Substitutions in a minibinder against a DUF3301 domain-containing protein

The target is a DUF3301 domain-containing protein from Gammaproteobacteria.

Target sequence: MFDLQSILWLTLIFLAIYYWRGALLVKDRAYAAAQKRCDEMQVQLLDENVYLRRLWFKRNDLGKLSLWRAFYFEFTVTGGDRYYGRVIMLGSRITQVELDPHRLH

Starting binder sequence: GPPPPSEEEIFRRQARALIALNRRLIAIIERIIEEMGEEAERRAEEGEPYEEEEEMEEVAERFRLLTAIAEALKFQTALLEAALA

Backbone model:
């Protein structure tokens, strides 16, 4: 009897942690990756933000559906221009960070 | 007449019923997730991708919530099965 109540509480705790952890990590990871890439390429990330622009699903090798997201950001080389980049995420994992063609000078 | 069921017999019956219910719920949730994937694929093929960030955030959040619920039910089922072993 108290074992069933304990199982219920553990289930609710698991759900809360699982759901909360997922929400806090993905956008922060995408932003950190965008900032790091901009620093490496000596360009400035604009608006200190990334935003979700594309979403799609793809099956992995096990047949399980996985969520793909493209977080876009904008950056400048000179302060008077504006270019686009993107962070491609598979779930919470960064697969690729791309910058559109731009001139350094 | 027959003796009434013990507390342990009641727990075991309830645990087995909950396991059966959880498996049905997991199947329903995973079907909903599959339908979400099919709808997203259909939109891409028809040239009607999600266009607004808010719509995409809602789709991503729904997928995340349904996945979390399904995983929690799988976790609970595993605990129940261990308790019955």

All structures and binding effects described here are computed predictions, not measurements.

1. In the binder's second helix, F63 rests against target F57 and L67, while R64 contacts target Y19 and A23 and hydrogen-bonds to the side chain and backbone of Y19. How does F63L/R64A compare with the starting sequence, our initial working design? Result: It is predicted to underperform by a wide margin and is set aside. No reliable bound structure emerges. Shrinking both side chains plausibly removes important packing, but their separate effects are unknown.

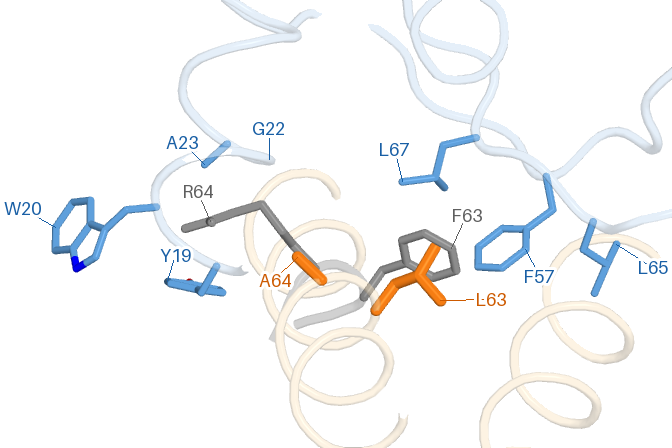
F63L/R64A near target Y19, A23, F57 and L67, with old side chains in gray, new ones in orange and target residues in blue. Each close-up shows one of several predicted models, with close polar atoms joined by dashes; a bond that most other predictions lack is treated as absent in the text.

2. Further along that helix, binder A68 sits against target Y18 and Y19, and binder L80 against target I7. What is the expected effect of A68E/L80K? Result: It is expected to diminish binding and is dropped. E68 finds no stable partner, K80 only grazes target Q5, and the binder shifts, losing the hydrogen bonds from its R64 to target Y19. Charged groups may suit one or both of these nonpolar contacts poorly.

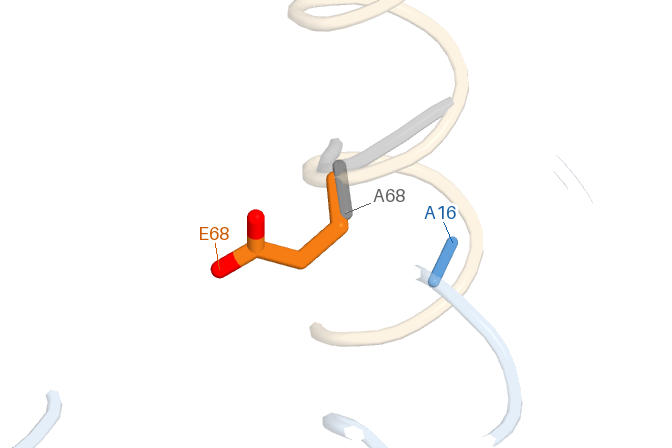
A68E near target A16, with the old binder superimposed on the new pose.

3. Binder Y50, in a loop, brushes target L55. On the second helix, L65 contacts target Y19, and L79 contacts target I7 and L10. Would Y50K/L65M/L79Y be worth keeping? Result: No, predicted binding declines sharply. K50 has no lasting contact and M65 scarcely reaches target Y19, although Y79 keeps the leucine's partners and adds target F2. Looser packing at target Y19 may contribute, but no single substitution can be blamed.

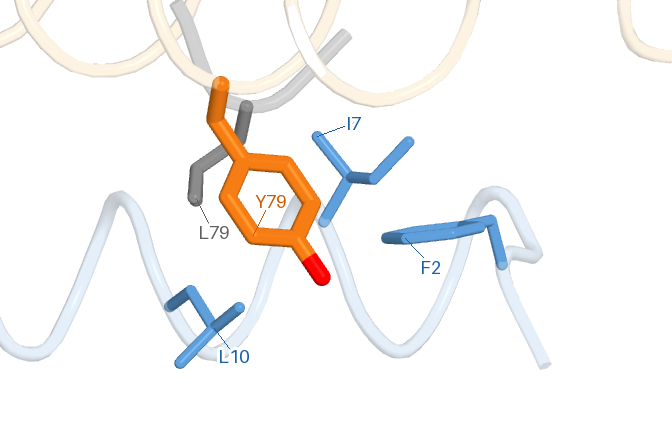
L79Y beside target F2, I7 and L10.

4. Binder L80 lies against target I7. After L80M, does the binder hold the target more or less avidly? Result: Apparently neither; predicted binding looks about the same, and the working design keeps L80. Methionine also contacts target I7, suggesting that either of these similarly sized hydrophobic side chains can serve here.

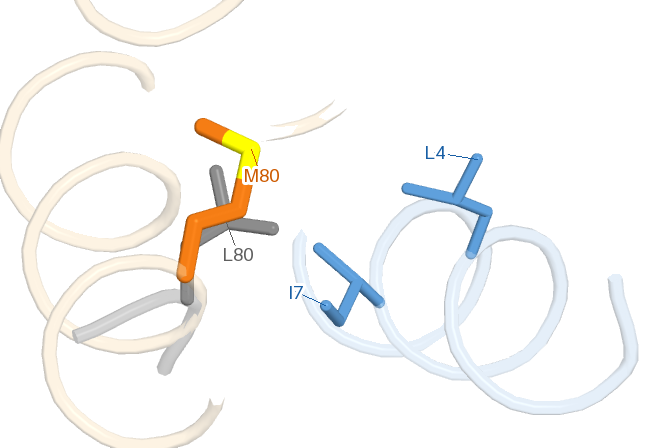
L80M beside target L4 and I7.

5. Binder A60, on the second helix, only skims target L55, L67 and R69. Binder R64 hydrogen-bonds to target Y19 and touches target A23. Does the A60E/R64L variant gain or lose affinity? Result: It gains predicted affinity and becomes the working design. E60 forms a salt bridge with target R69 and contacts target L52 and L67. L64 gives up the hydrogen bonds but nestles against target Y19, G22, A23 and L67. Elsewhere, binder M36, A44 and F63 pick up target F57, W56 and S66, respectively. The charge pair, the hydrophobic fit or both could explain the gain.

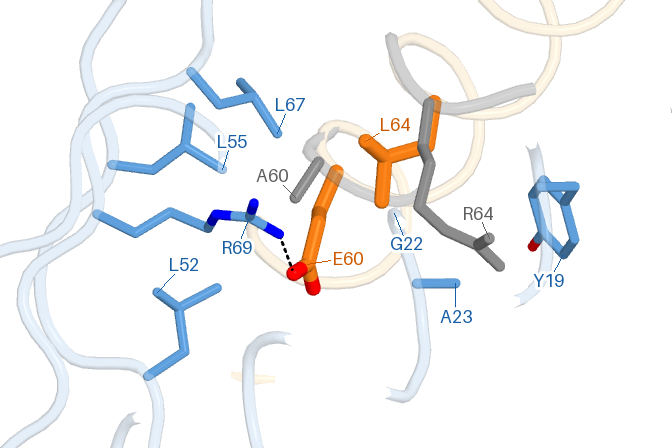
A60E/R64L among target Y19, G22, A23, L52, L55, L67 and R69.

6. Binder A27, in the first helix, makes no consistent contact with the target. True or false: would A27P boost affinity? Result: True, predicted affinity goes up, and P27 joins the working design. Proline makes no consistent contact either, and binder M36 loses its packing against target F57. The contacts do not explain this gain, and proline usually disrupts helices.

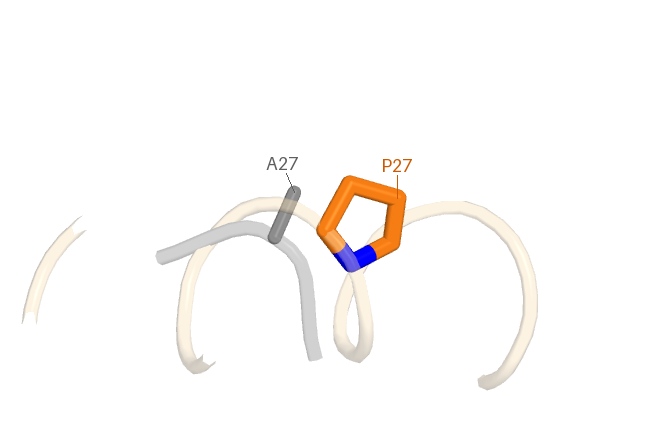
A27P, with no target residue close enough to be drawn.

7. Along the binder's second helix, E61 now grazes target Y19, T67 grazes target Y18, and A83 rests on target F2. How does E61I/T67D/A83I compare with the working design? Result: It is predicted to outperform the working design, and all three substitutions are carried forward. D67 lies against target Y18, hydrogen-bonds to it and forms a salt bridge with target K64. I83 reaches target I7 as well as F2, while I61 remains marginal. Binder M36 regains target F57, though binder F63 and L79 lose target L65 and L10, respectively. The polar pairing and the added hydrophobic reach are both plausible contributors.

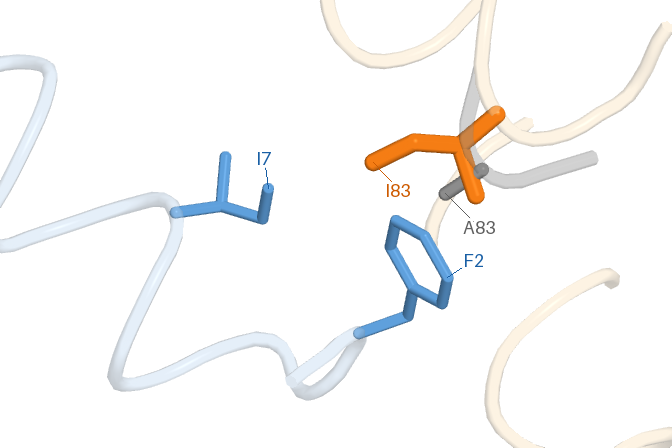
A83I beside target F2 and I7.

8. Binder E60 and E71 form salt bridges with target R69 and K64, respectively, and binder L65 contacts target Y19. What effect should E60R/L65F/E71K have? Result: It is expected to diminish binding greatly and is discarded. R60 now contacts target W56 and L55, hydrogen-bonding to the latter's backbone. K71 retains only the packing on target Y18, and F65 has no steady partner. Both salt bridges vanish, and a new one from binder E41 to target R59 apparently cannot compensate. Positive charges likely suit these basic target residues poorly, though the lost contact with target Y19 may also matter.

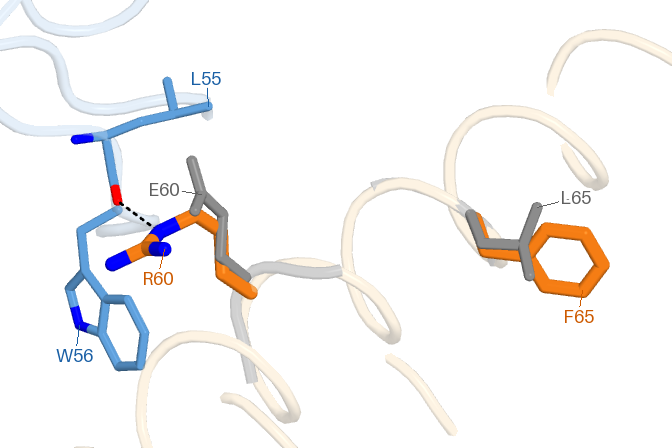
E60R/L65F with target L55 and W56, the old binder superimposed on the new pose.

9. Binder L64 fits against target Y19, G22, A23 and L67. Would L64W be worth adopting? Result: No, modelled binding falls steeply, so L64 stays. Tryptophan extends to target R69 and G91 but loses target L67. Nearby, binder E60 loses target L55 and binder L65 loses target Y19. The large ring seems to disturb the packing around it, so touching more residues need not mean fitting better.

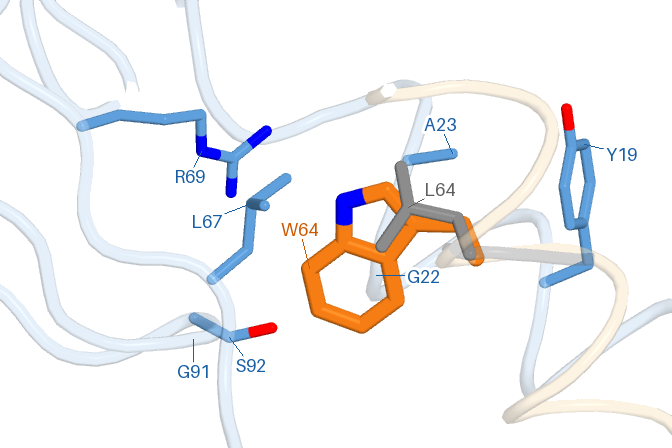
L64W among target Y19, G22, A23, L67, R69 and G91.

10. Binder A72, on the second helix, sits against F14 and L15 of a target helix. After A72M, is the target bound more or less avidly? Result: Far less avidly, the prediction suggests, and A72 is retained. Methionine keeps both partners and adds target T11, but binder F75 loses target L10. A longer side chain may wedge the helices apart where alanine's methyl group lets them approach closely.

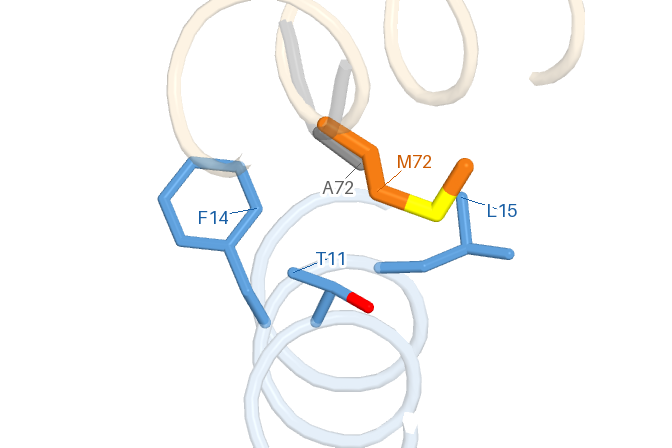
A72M beside target T11, F14 and L15.

11. Binder D67 hydrogen-bonds to target Y18 and pairs with the charge of target K64. Does the D67F variant gain or lose affinity? Result: It loses a great deal of predicted affinity, and D67 stays. Phenylalanine still lies against target Y18 but can form neither the hydrogen bond nor the salt bridge. New contacts elsewhere, including a salt bridge from binder E48 to target R54, do not rescue it. This site appears to need polar partnering as well as packing.

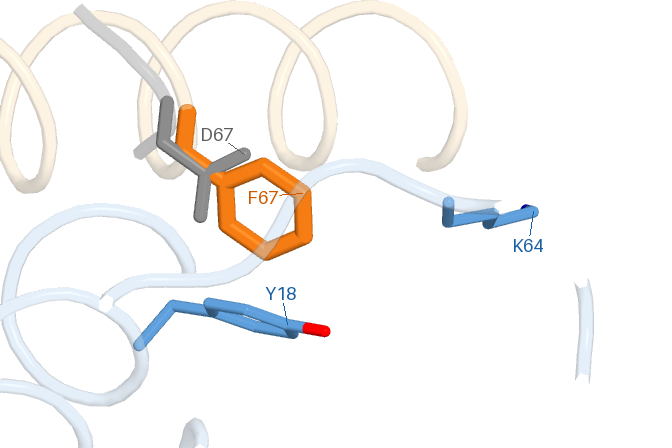
D67F beside target Y18 and K64.

12. Binder F11, in the first helix, covers target D3 and L4. True or false: would F11I raise affinity? Result: False; computed affinity goes down, and the working design keeps F11. Isoleucine loses target D3 and only brushes target L4, although binder L79 regains target L10. The shorter, branched side chain probably cannot span the gap that the ring fills.

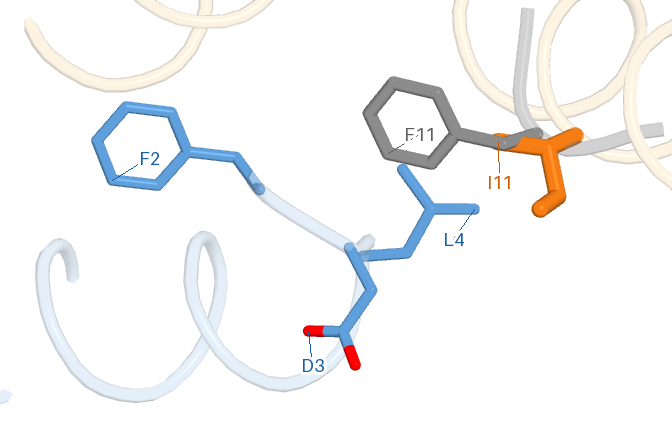
F11I near target F2, D3 and L4.

13. Binder E60 contacts target L55 and L67 and pairs with target R69, while binder A72 meets target F14 and L15. How does E60L/A72Y measure up to the working design? Result: It is predicted to fall far short and is not kept. The bound arrangement is too uncertain to assign contacts. Leucine cannot form the salt bridge, and tyrosine may crowd the target helix as methionine seemed to; either or both could be responsible.

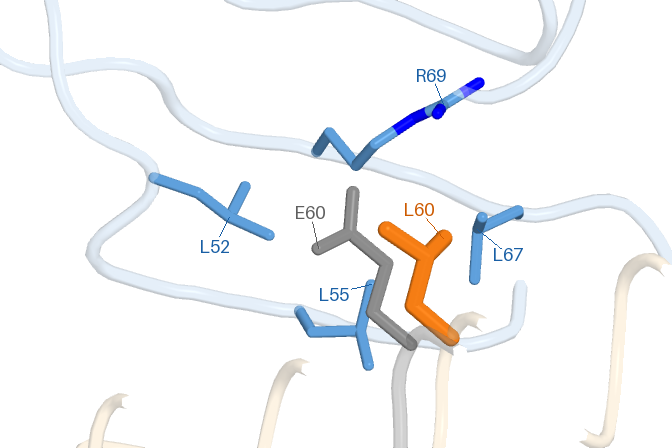
E60L with target L52, L55, L67 and R69.

14. In the binder's first helix, M36 contacts target F57 and E41 skims target W56. In its second, A72 faces target F14 and L15. What is the expected effect of M36Y/E41W/A72W? Result: It is expected to weaken binding severely, leaving the working design unchanged. Y36 and W41 make much the same contacts as before. W72 hydrogen-bonds to target T11 and keeps target F14 but loses L15. Some packing appears elsewhere, while binder F11, D67 and A68 lose packing on target D3, Y18 and Y19, respectively. Bulk at binder position 72 is again a suspect, though this variant does not isolate it.

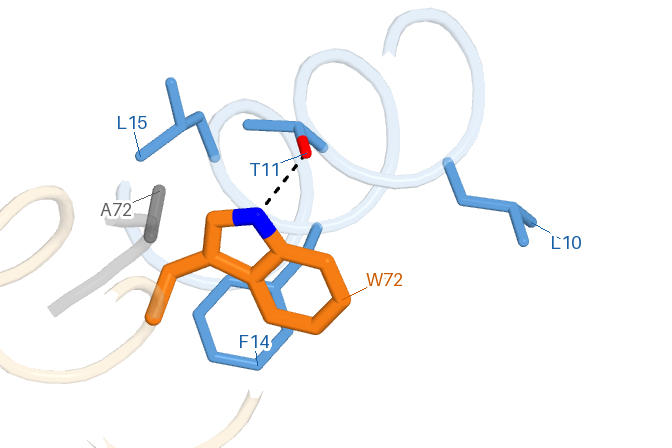
A72W beside target L10, T11, F14 and L15.

15. Binder Q14, on the first helix, touches target L4. Binder E60 pairs with target R69, and binder L80 touches target I7. Would Q14Y/E60W/L80W be worth keeping? Result: No, predicted binding declines heavily. Y14 has no stable contact, while W80 reaches target L4 and I7. W60 spreads over target A23, L52, L55 and L67 without the salt bridge. The added hydrophobic contact apparently fails to replace what is lost, but the cost cannot be divided among the substitutions.

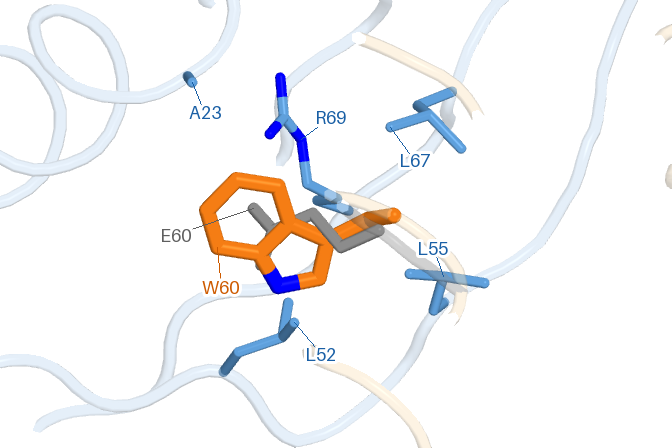
E60W among target A23, L52, L55, L67 and R69.

16. Binder A72 still rests against target F14 and L15. After A72L, does the binder bind more or less avidly? Result: Much less avidly, according to the prediction, so alanine remains. Leucine adds target T11, but binder F75 loses target L10 and T11, and binder D67 loses its packing against target Y18. As with methionine, a hydrophobic side chain fares badly on a hydrophobic surface, which points to size as the likely problem.

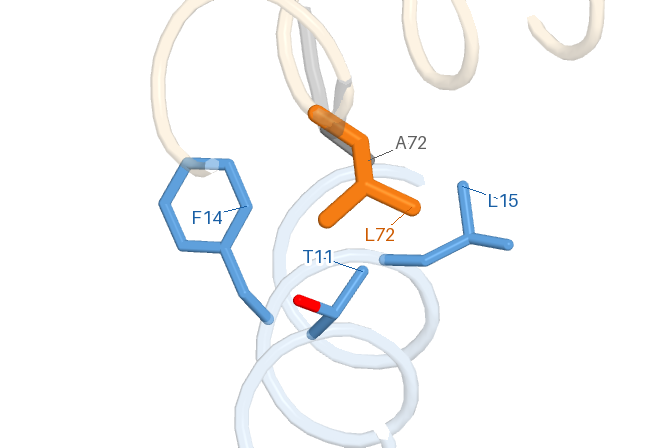
A72L beside target T11, F14 and L15.

The best design overall is variant 7, which carries A27P/A60E/E61I/R64L/T67D/A83I and is predicted to bind far better than the starting binder.

Final binder sequence: GPPPPSEEEIFRRQARALIALNRRLIPIIERIIEEMGEEAERRAEEGEPYEEEEEMEEVEIRFLLLDAIAEALKFQTALLEAILA

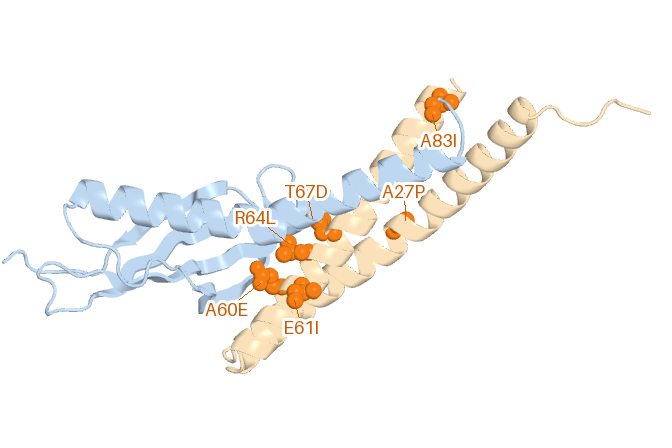
The whole final complex, with the target in pale blue, the binder in pale orange and side chains that differ from the start as orange spheres.

The predictions favor a binder whose second helix lays hydrophobic side chains along the target's helical surface and strands. In the confidently modelled final interface, binder M56, V59 and F63 cover strand residues including target L52, L55, F57 and L67. Binder L64 and L65 meet target Y19, with leucine strongly preferred to tryptophan at 64. Binder F75, L79, L80 and I83 cover the stretch from target F2 to F14, and binder Q76 hydrogen-bonds to target T11. On the first helix, phenylalanine is favored over isoleucine at 11, while M36, A40 and A44 meet target W56 and F57. Proline is favored at binder position 27 for reasons the contacts leave open.

The predictions also favor acidic side chains opposite the target's basic ones: binder E60 at target R69, and binder D67 and E71 at target K64. The evidence is most direct for D67, the only one replaced alone. Binder E34 also pairs with target R59 but is untested.

Finally, they favor keeping alanine at binder position 72 and, less certainly, at 68. The changes to avoid are added bulk where the helices pass closely, removal or reversal of the paired charges, and large aromatic rings that reach new partners at the expense of existing ones.